# Side-chain replacements in a nanobody against ATP synthase subunit gamma

The target is mitochondrial ATP synthase subunit gamma (ATPC) from Arabidopsis thaliana.

Target sequence: ISTQVVRNRMKSVKNIQKITKAMKMVAASKLRAVQGRAENSRGLWQPFTALLGDNPSIDVKKSVVVTLSSDKGLCGGINSTVVKVSRALYKLNAGPEKEVQFVIVGEKAKAIMFRDSKNDIVLSVTELNKNPLNYAQVSVLADDILKNVEFDALRIVYNKFHSVVAFLPTVSTVLSPEIIEKESEIGGKLGELDSYEIEGGETKGEILQNLAEFQFSCVMFNAVLENACSEMGARMSAMDSSSRNAGEMLDRLTLTYNRTRQASITTELIEIISGASALEAAK

Starting nanobody, numbered sequentially along the chain: EVQLVESGGGVVQPGRSLRLSCAASGFTFSRYAMHWVRQAPGKGLEWIGNIYYSGSTFYNPSLKSLVTISRDDSTNTLYLQMNSLRAEDTAIYYCARLPKYYSWSGTRLSFDYWGKGTLVTVSS

Backbone model:
Amino acid sequence: ISTQVVRNRMKSVKNIQKITKAMKMVAASKLRAVQGRAENSRGLWQPFTALLGDNPSIDVKKSVVVTLSSDKGLCGGINSTVVKVSRALYKLNAGPEKEVQFVIVGEKAKAIMFRDSKNDIVLSVTELNKNPLNYAQVSVLADDILKNVEFDALRIVYNKFHSVVAFLPTVSTVLSPEIIEKESEIGGKLGELDSYEIEGGETKGEILQNLAEFQFSCVMFNAVLENACSEMGARMSAMDSSSRNAGEMLDRLTLTYNRTRQASITTELIEIISGASALEAAK
Amino acid sequence: EVQLVESGGGVVQPGRSLRLSCAASGFTFSRYAMHWVRQAPGKGLEWIGNIYYSGSTFYNPSLKSLVTISRDDSTNTLYLQMNSLRAEDTAIYYCARLPKYYSWSGTRLSFDYWGKGTLVTVSS
Repeated sequence: ISTQVVRNRMKSVKNIQKITKAMKMVAASKLRAVQGRAENSRGLWQPFTALLGDNPSIDVKKSVVVTLSSDKGLCGGINSTVVKVSRALYKLNAGPEKEVQFVIVGEKAKAIMFRDSKNDIVLSVTELNKNPLNYAQVSVLADDILKNVEFDALRIVYNKFHSVVAFLPTVSTVLSPEIIEKESEIGGKLGELDSYEIEGGETKGEILQNLAEFQFSCVMFNAVLENACSEMGARMSAMDSSSRNAGEMLDRLTLTYNRTRQASITTELIEIISGASALEAAK
Repeated sequence: EVQLVESGGGVVQPGRSLRLSCAASGFTFSRYAMHWVRQAPGKGLEWIGNIYYSGSTFYNPSLKSLVTISRDDSTNTLYLQMNSLRAEDTAIYYCARLPKYYSWSGTRLSFDYWGKGTLVTVSS
């Protein structure tokens, strides 16, 4: 192996190290920009959940699984995890009189699930994170889902952010207004709304619809933010590992280069000495 | 080519009923949720409701008691039945289709295909 081949490989590894360090720093910056908003949004919908219920085991005829994933890779197991959970939810909720459909957000889960689940996909949206996320943009997506997808229960699958080294696969359940109303009549928490005098022209059903839509928007907003944080954290970890591996490879190549260079110098010196000796002998 | 053609509009007296039709071609009609939307003179678009490919419907709560959406997948036709019409129901009525797969571009609720509309005028 020549010193030039080793030197060329060292240059390539240095470039890889530089690129992965830059990608780590970009991911870190993006994480800092969104982390506080994700944490603050966790409590946004708690009062609505207390009022409207959150029975995740409720047996319904039509379940829709909303699978949140990234558009870009190199983020560890973020995307494979939500696909596995989504498939598990499909198996738990599907049956002879039960239907399960998927709504997919993000290119990575779409690519994985398109191979074997495309007949069950009712809606797929990519590039949501291309611009900075805000409530207004996520609420438009929520409205698209409500207007295009029929459901009794939505199961939102995402990675809740814990740290740059940990994310928690999470399922949040949102019920349709019809299911919420049905549960309240049987003995649910909404009986207190019946005791309130409704001013104006709105019915109880219209109020429930508005509250459920707002709940869904808030849950989606938190879930999208959480998953974005988990994506950035996982990407930081992946890039850190790649940069460290490149550094270790560079160290090994440096040793090989020095060893190869010393051997070449030694060989050249022996040839010079040998050539000089041959010239003297010929004399 | 996707085409949606509305028909059935015209002048109608208050309190009467009217049925609009939307003929669809160029796509597998039975696989799409379909929507009705209207635009009153000088106002923005108002979503009326949809019908899922299962036949189930979802309506704008403010219009729920006044409208019925149905579909006939054998003739690729979408219908809007309107009852007890009032002057405020005067508008151009459109049928529309949402995309099943799309890239987020910052666009609001984007129907990818619209009909040309049919004018309904409610007056004495």

All structures and outcomes described here are computed predictions, untested by experiment.

## Design 1: R31D+L98V+P99T

In the nanobody, Arg31 of CDR1 has no stable target contact, while in CDR3, Leu98 rests against target Asn148 and Pro99 grazes target Leu123. The triple replacement is predicted to reduce affinity. No reliable binding pose emerges, so the cause is uncertain, although a shorter side chain at 98 or the loss of proline's rigidity could unsettle CDR3. The starting nanobody remains the working design.

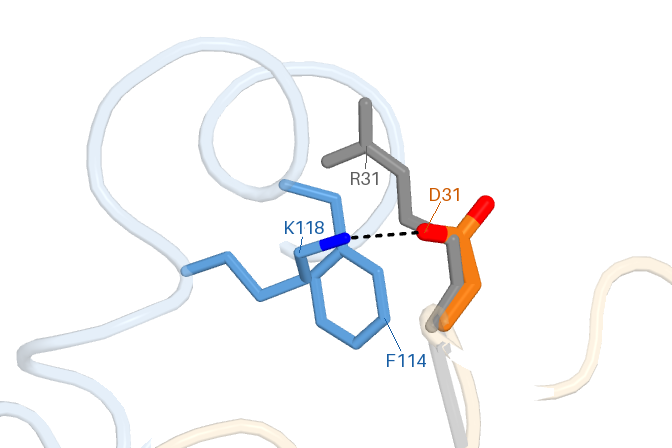
R31D with target Phe114 and Lys118, the old binder overlaid on the new pose; the old side chain is gray, the new one orange and target residues blue. Throughout, dashed lines are the polar contacts of just the one model drawn; the text counts only contacts that most of the models share.

## Design 2: R31D+P99G

The same CDR1 replacement now accompanies glycine in place of Pro99, beside target Leu123. This variant shows poorer predicted binding. It cannot be placed on the target with confidence. Glycine may leave the loop too flexible, but its effect cannot be separated from that of R31D. Neither is kept.

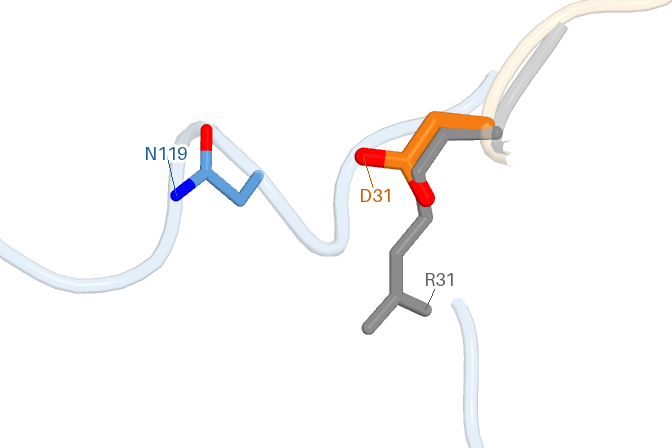
R31D with target Asn119, the old binder overlaid on the new pose.

## Design 3: R31D+A33G+L109Y

Nanobody Ala33, like Arg31, lies in CDR1 without a lasting target contact; Leu109 in CDR3 lies against target Asp144. The combination is a predicted loss for binding. The resulting pose is too uncertain to show whether tyrosine's bulk, glycine's flexibility or the charge reversal is responsible. The working design stands.

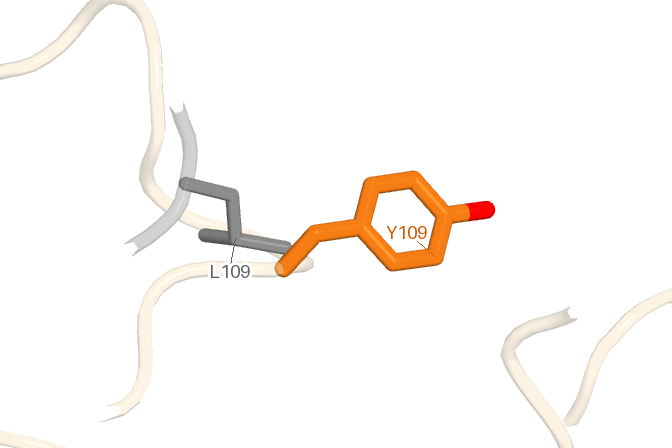
L109Y, the old binder overlaid on the new pose, with no target residue near enough to draw.

## Design 4: R31D+T107Y

Here R31D is paired with tyrosine in place of CDR3 Thr107, which brushes Val140 on a target helix. The modelling suggests that the pair leaves affinity higher. Nanobody Tyr107 only skims target Val140 and Asp144, and Asp31 finds no steady partner, so the contacts do little to explain the gain. R31D is evidently tolerable, which casts suspicion on its earlier companions. Both replacements enter the working design.

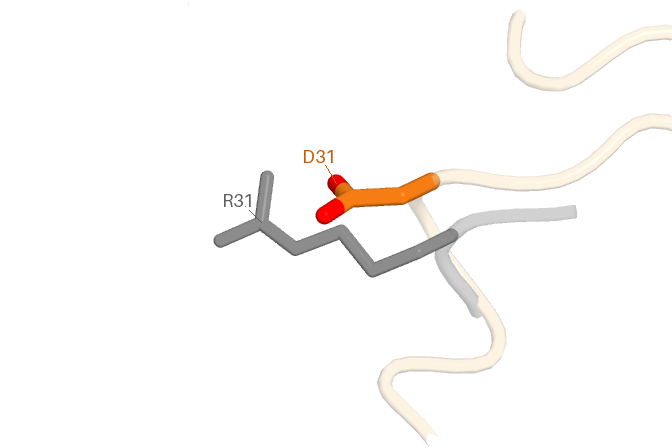
R31D, with no target residue near enough to draw.

## Design 5: Y107S+L109I

Nanobody Tyr107 lightly touches target Val140 and Asp144, while Leu109 packs against Asp144 and hydrogen-bonds to it through the backbone. When both are replaced, contact with the target is expected to weaken greatly. No dependable pose remains. Isoleucine branches next to the backbone and might disturb that hydrogen bond, but the loss of the aromatic ring could also contribute. The pair is discarded.

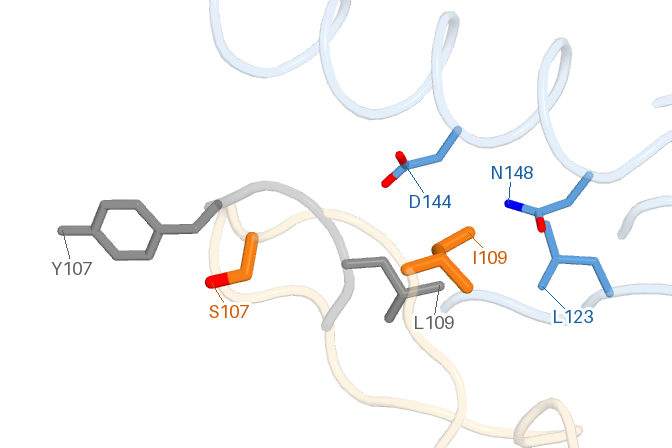
L109I and Y107S with target Leu123, Asp144 and Asn148.

## Design 6: S103K+Y107T+S110D

In CDR3, Ser103 hydrogen-bonds to target Thr126, Tyr107 skims the target helix, and Ser110 has no steady partner. The triple replacement enhances predicted affinity. Nanobody Lys103 gives up the hydrogen bond to lie along target Glu127 and form a salt bridge with it. The restored Thr107 keeps the light helix contacts, and Asp110 makes no stable contact. The charge pair is a plausible source of the gain, though it is not tested alone. All three are carried forward.

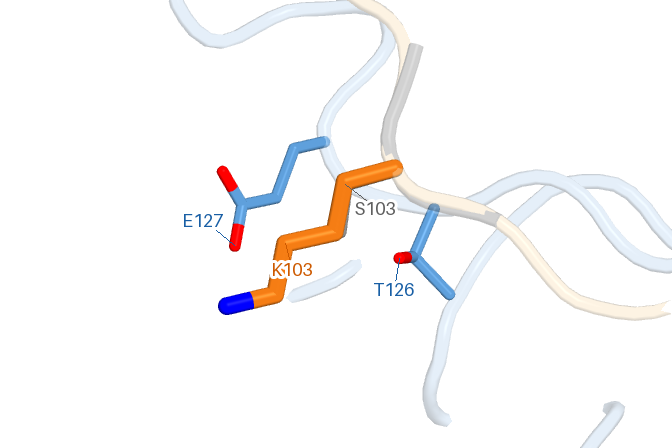
S103K with target Thr126 and Glu127.

## Design 7: A33W+K103S+D110S

Tryptophan replaces nanobody Ala33, and serine returns at 103 and 110. Of the old residues, only Lys103 engages the target, at Glu127. The variant shows far poorer computed binding, and its position on the target becomes uncertain. A large indole may not fit where alanine sits, although removing the salt bridge is another possible cause. The working design is unchanged.

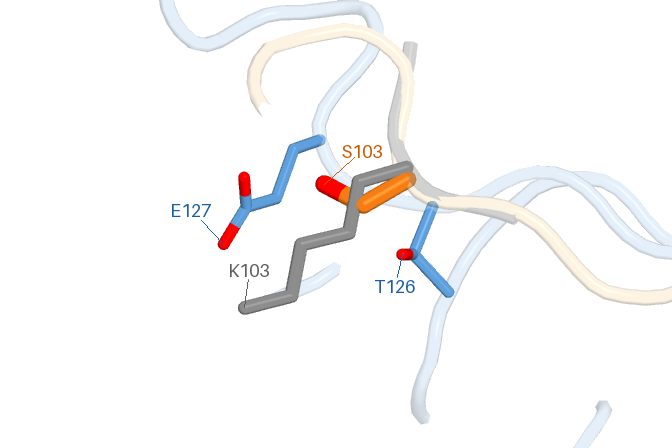
K103S with target Thr126 and Glu127.

## Design 8: K103S+S105P+D110S

The same two serines return, again removing the lysine that pairs with target Glu127, and proline replaces CDR3 Ser105, which has no regular contact. The set is a large predicted loss for binding. There is no trustworthy pose to inspect. Proline restricts the backbone and could distort the loop even from a noncontacting position, but the reversions remain suspects too. None is retained.

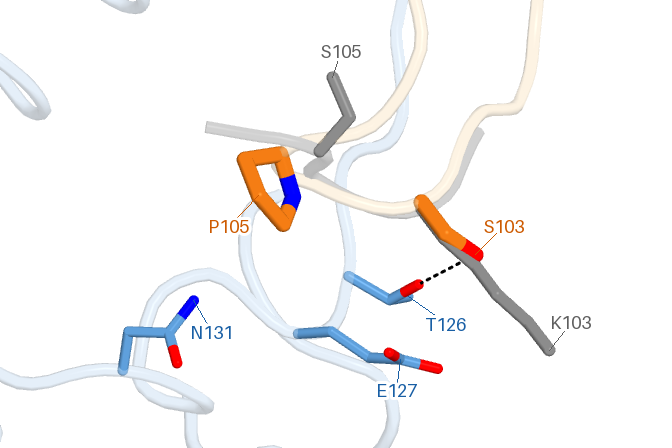
K103S and S105P with target Thr126, Glu127 and Asn131.

## Design 9: L98F+L109E

In the working design, Leu98 only grazes target Asn148, and Leu109 packs and hydrogen-bonds against target Asp144. It would seem from the prediction that L98F+L109E leaves affinity higher.

Nanobody Phe98 now rests against target Leu123, Asp144 and Asn148, spanning strand and helix, whereas Glu109 scarcely reaches Asp144. Elsewhere in the nanobody, His35 gains a hydrogen bond to target Asn148, Trp47 and Phe58 settle against target Lys147, and Lys100 loses its bond to the backbone of target Ile121. The broad ring probably fills space that leucine leaves open, though either replacement could help reseat the binder. Both are kept.

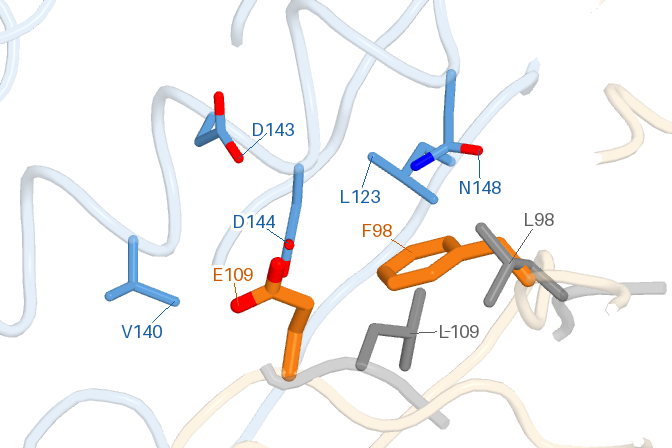
L98F and L109E with target Leu123, Val140, Asp143, Asp144 and Asn148.

## Design 10: A33T+K103S+D110S+Y113V

Nanobody Ala33 now lies against target Asn148, and Lys103 still pairs with target Glu127. Asp110 and Tyr113 of CDR3 have no steady partners. With these four replacements, modelled contact with the target should strengthen slightly.

Nanobody Thr33 keeps the packing and adds a hydrogen bond to the backbone of target Asn148, which may explain the small gain. Ser103 regains its bond to target Thr126, Ser110 brushes target Asp144, and Val113 remains unengaged. Nanobody Lys100 stops packing against target Val122. Since K103S+D110S is tolerated here, A33W and S105P become the likelier causes of the losses in designs 7 and 8, although the surrounding sequence differs. This becomes the working design.

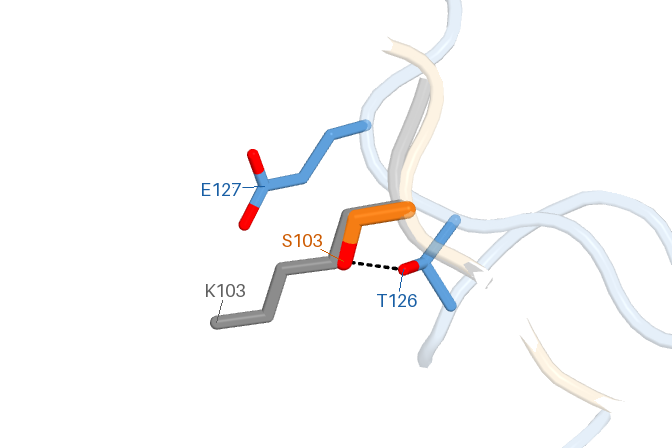
K103S with target Thr126 and Glu127.

## Design 11: T33L+P99I+W104F

Nanobody Thr33 bonds to target Asn148, and Pro99 grazes target Leu123. Trp104 of CDR3 nestles among target Val125, Leu128, Gln137, Val140 and Leu141, its backbone paired with that of Thr126. The triple replacement sharply reduces predicted affinity, leaving no credible pose. Phenylalanine may underfill the largely hydrophobic tryptophan site, but the threonine hydroxyl and the proline ring vanish at the same time, so no single cause is established. All three are dropped.

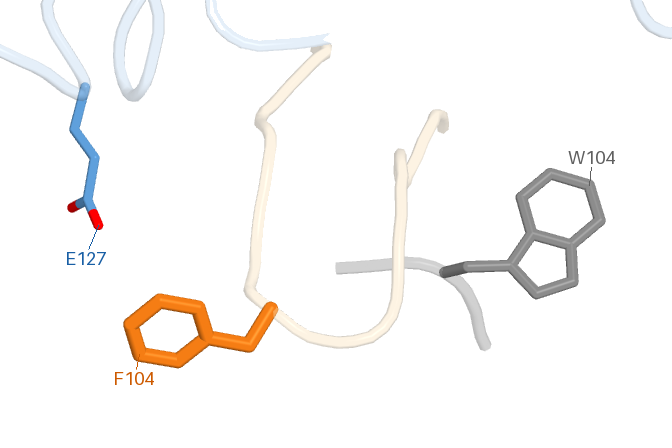
W104F with target Glu127, the old binder overlaid on the new pose.

## Design 12: Y53H+S56R+V113Y

In CDR2, Tyr53 hydrogen-bonds to target Gln101 and leans on target Val122, while Ser56 hydrogen-bonds to target Glu150. Nanobody Val113 has no stable contact. The variant shows slightly poorer predicted binding.

Neither His53 nor Tyr113 holds a target contact, and Arg56 merely brushes target Glu150 and Gln209. Nanobody Glu109 gains a salt bridge to target Lys147 but approaches the like-charged target Asp143. Packing by nanobody His35, Tyr52 and Phe58 also diminishes. Arginine may be too long to substitute for serine's short hydrogen bond, despite its complementary charge. The working design stays.

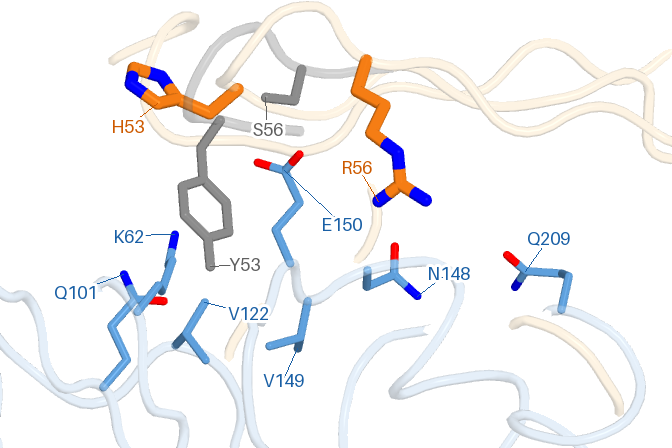
Y53H and S56R with target residues including Gln101, Val122, Glu150 and Gln209.

## Design 13: Y53H+S110P+V113Y

Y53H and V113Y recur, now with proline replacing nanobody Ser110, which lightly touches target Asp144. The combination is essentially binding-neutral in the model. His53 only skims target Lys62, Glu99 and Gln101, while Pro110 and Tyr113 have no steady partners. Nanobody Ser103 shifts its hydrogen bond from target Thr126 to Glu127, Ser105 also bonds to that glutamate, and Lys100 again meets target Val122. These gains may offset the lost tyrosine contacts. The set is not adopted.

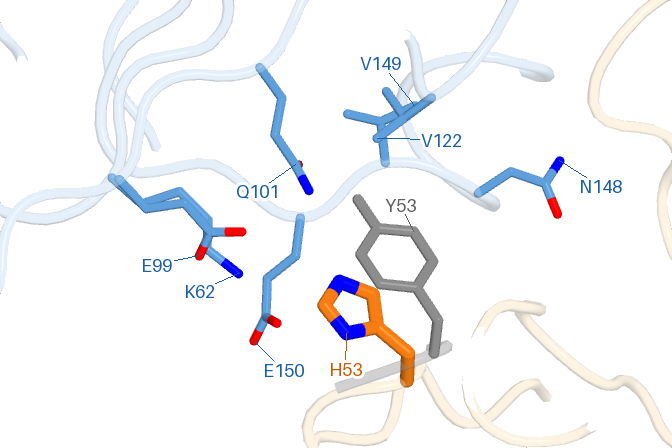
Y53H with target residues including Lys62, Glu99, Gln101 and Val122.

## Design 14: T33V+Y53H+V113Y

The same pair is joined by valine in place of nanobody Thr33, whose hydrogen bond reaches the backbone of target Asn148. It would seem that predicted affinity stays about where it was. Val33 preserves the packing without the bond, His53 just reaches target Gln101, and nanobody Phe58 parts from target Gln209. Valine resembles threonine in shape, so compact size may matter more at 33 than the hydroxyl does. The working design keeps threonine, along with Tyr53 and Val113.

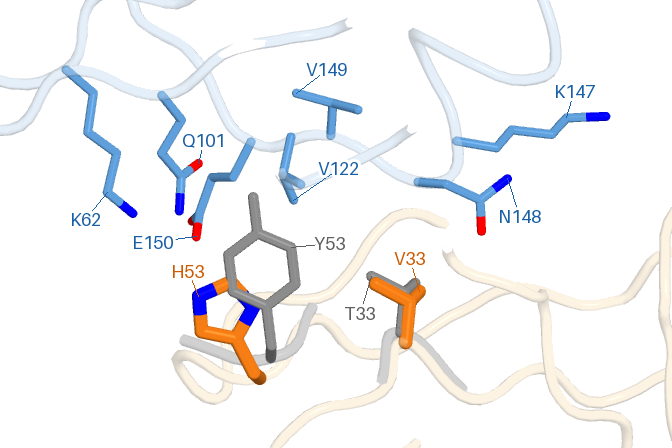
Y53H and T33V with target residues including Gln101, Val122, Lys147 and Asn148.

## Design 15: S30D+Y53R

Ser30 in CDR1 has no lasting target contact, while nanobody Tyr53 engages target Gln101 and Val122. When S30D+Y53R is applied, contact with the target is expected to strengthen. Yet Arg53 only grazes those two residues and Asp30 finds no partner, so direct contacts do not explain the improvement. Longer-range electrostatics, such as attraction between the arginine and target Glu150, is one possibility. Both replacements join the working design.

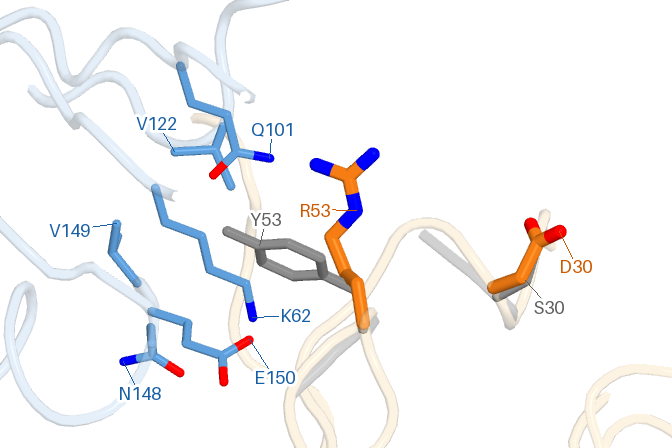
Y53R and S30D with target residues including Lys62, Gln101, Val122 and Glu150.

## Design 16: T107L

Nanobody Thr107 makes glancing contact with target Val140. The T107L replacement is about neutral with respect to predicted affinity. Leucine packs more fully against that valine, and nanobody Glu109 gains a salt bridge to target Lys147. These added contacts may be too peripheral to contribute much. Threonine stays.

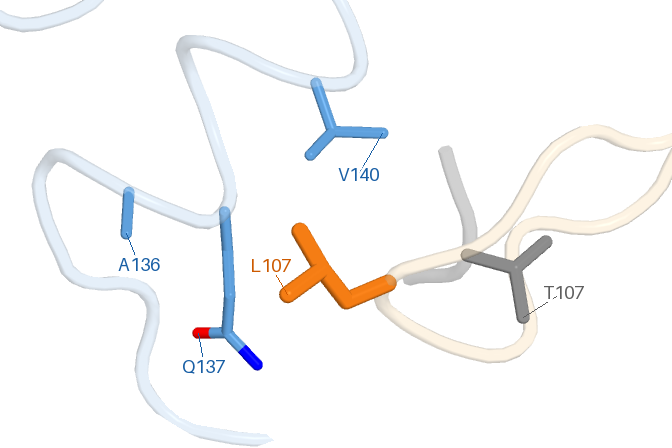
T107L with target Ala136, Gln137 and Val140.

## Design 17: D30S+R53H+V113Y

Nanobody Asp30 and Val113 lack steady contacts, and Arg53 skims target Gln101 and Val122. The variant shows poorer computed binding. His53 retains only a faint contact with target Gln101, while Ser30 and Tyr113 stay unengaged. Such small contact changes explain little, but the result agrees with design 15 in suggesting that Asp30, Arg53 or both are useful. The replacements are set aside.

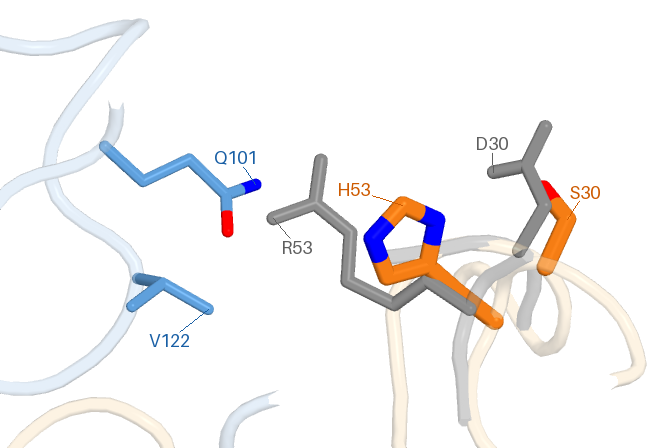
R53H and D30S with target Gln101 and Val122.

## Design 18: Y102T

Tyr102 in CDR3 lies against target Leu123 and Val125, pairs its backbone with target Ser124 and Thr126, and hydrogen-bonds to target Asp144. Y102T is a large predicted loss for binding. The nanobody no longer has a well-defined pose, and here a single replacement is responsible. Threonine is probably too short to cover the hydrophobic strand residues and reach the helix as tyrosine does. Tyr102 is retained.

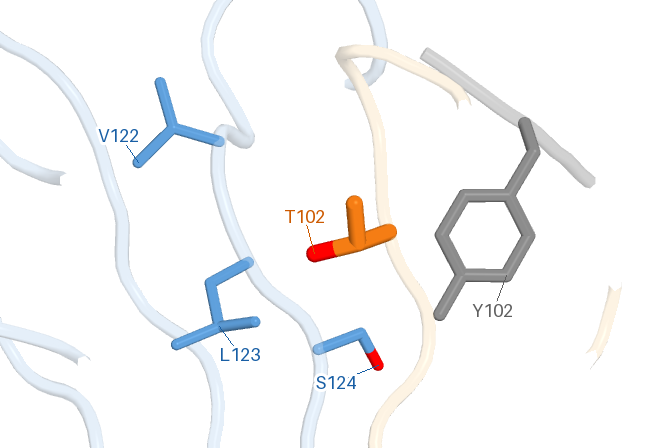
Y102T with target Val122, Leu123 and Ser124, the old binder overlaid on the new pose.

## The final design: S30D+R31D+A33T+Y53R+L98F+L109E+Y113V

Design 15 is the best overall. It is predicted to bind far better than the starting nanobody, and its interface is modelled with confidence.

Final sequence: EVQLVESGGGVVQPGRSLRLSCAASGFTFDDYTMHWVRQAPGKGLEWIGNIYRSGSTFYNPSLKSLVTISRDDSTNTLYLQMNSLRAEDTAIYYCARFPKYYSWSGTRESFDVWGKGTLVTVSS

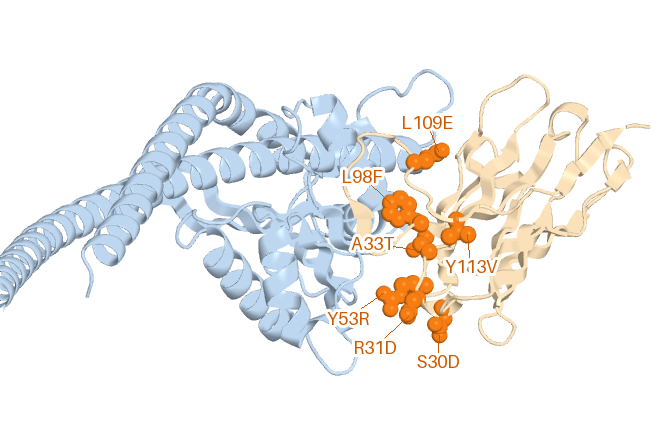
The final complex, with the target pale blue, the nanobody pale orange and side chains that differ from the start as orange spheres.

## What the target asks of a binder

The predictions favor a CDR3 whose backbone, at Lys100, Tyr102 and Trp104, pairs with the target strand at Ser124 and Thr126. Large aromatic side chains at nanobody positions 98, 102 and 104 bridge that strand and the neighboring helix, while Tyr101 covers target Phe114. Among these, only Tyr102 is tested alone. Position 103 accepts a polar partner for target Thr126 or Glu127.

Around target Lys147, Asn148 and Glu150, the favored nanobody offers a compact threonine or valine at 33, packing from Trp47 and Tyr52, and hydrogen bonds from His35, Asn50, Ser54 and Ser56. Asp30 with Arg53 is also favored, for reasons the contacts leave open.

The predictions argue most directly against shortening Tyr102 to threonine. Less certainly, because the replacements come in groups, they disfavor shrinking Trp104, replacing Pro99, and placing bulky residues at 33, arginine at 56, proline at 105, or isoleucine or tyrosine at 109.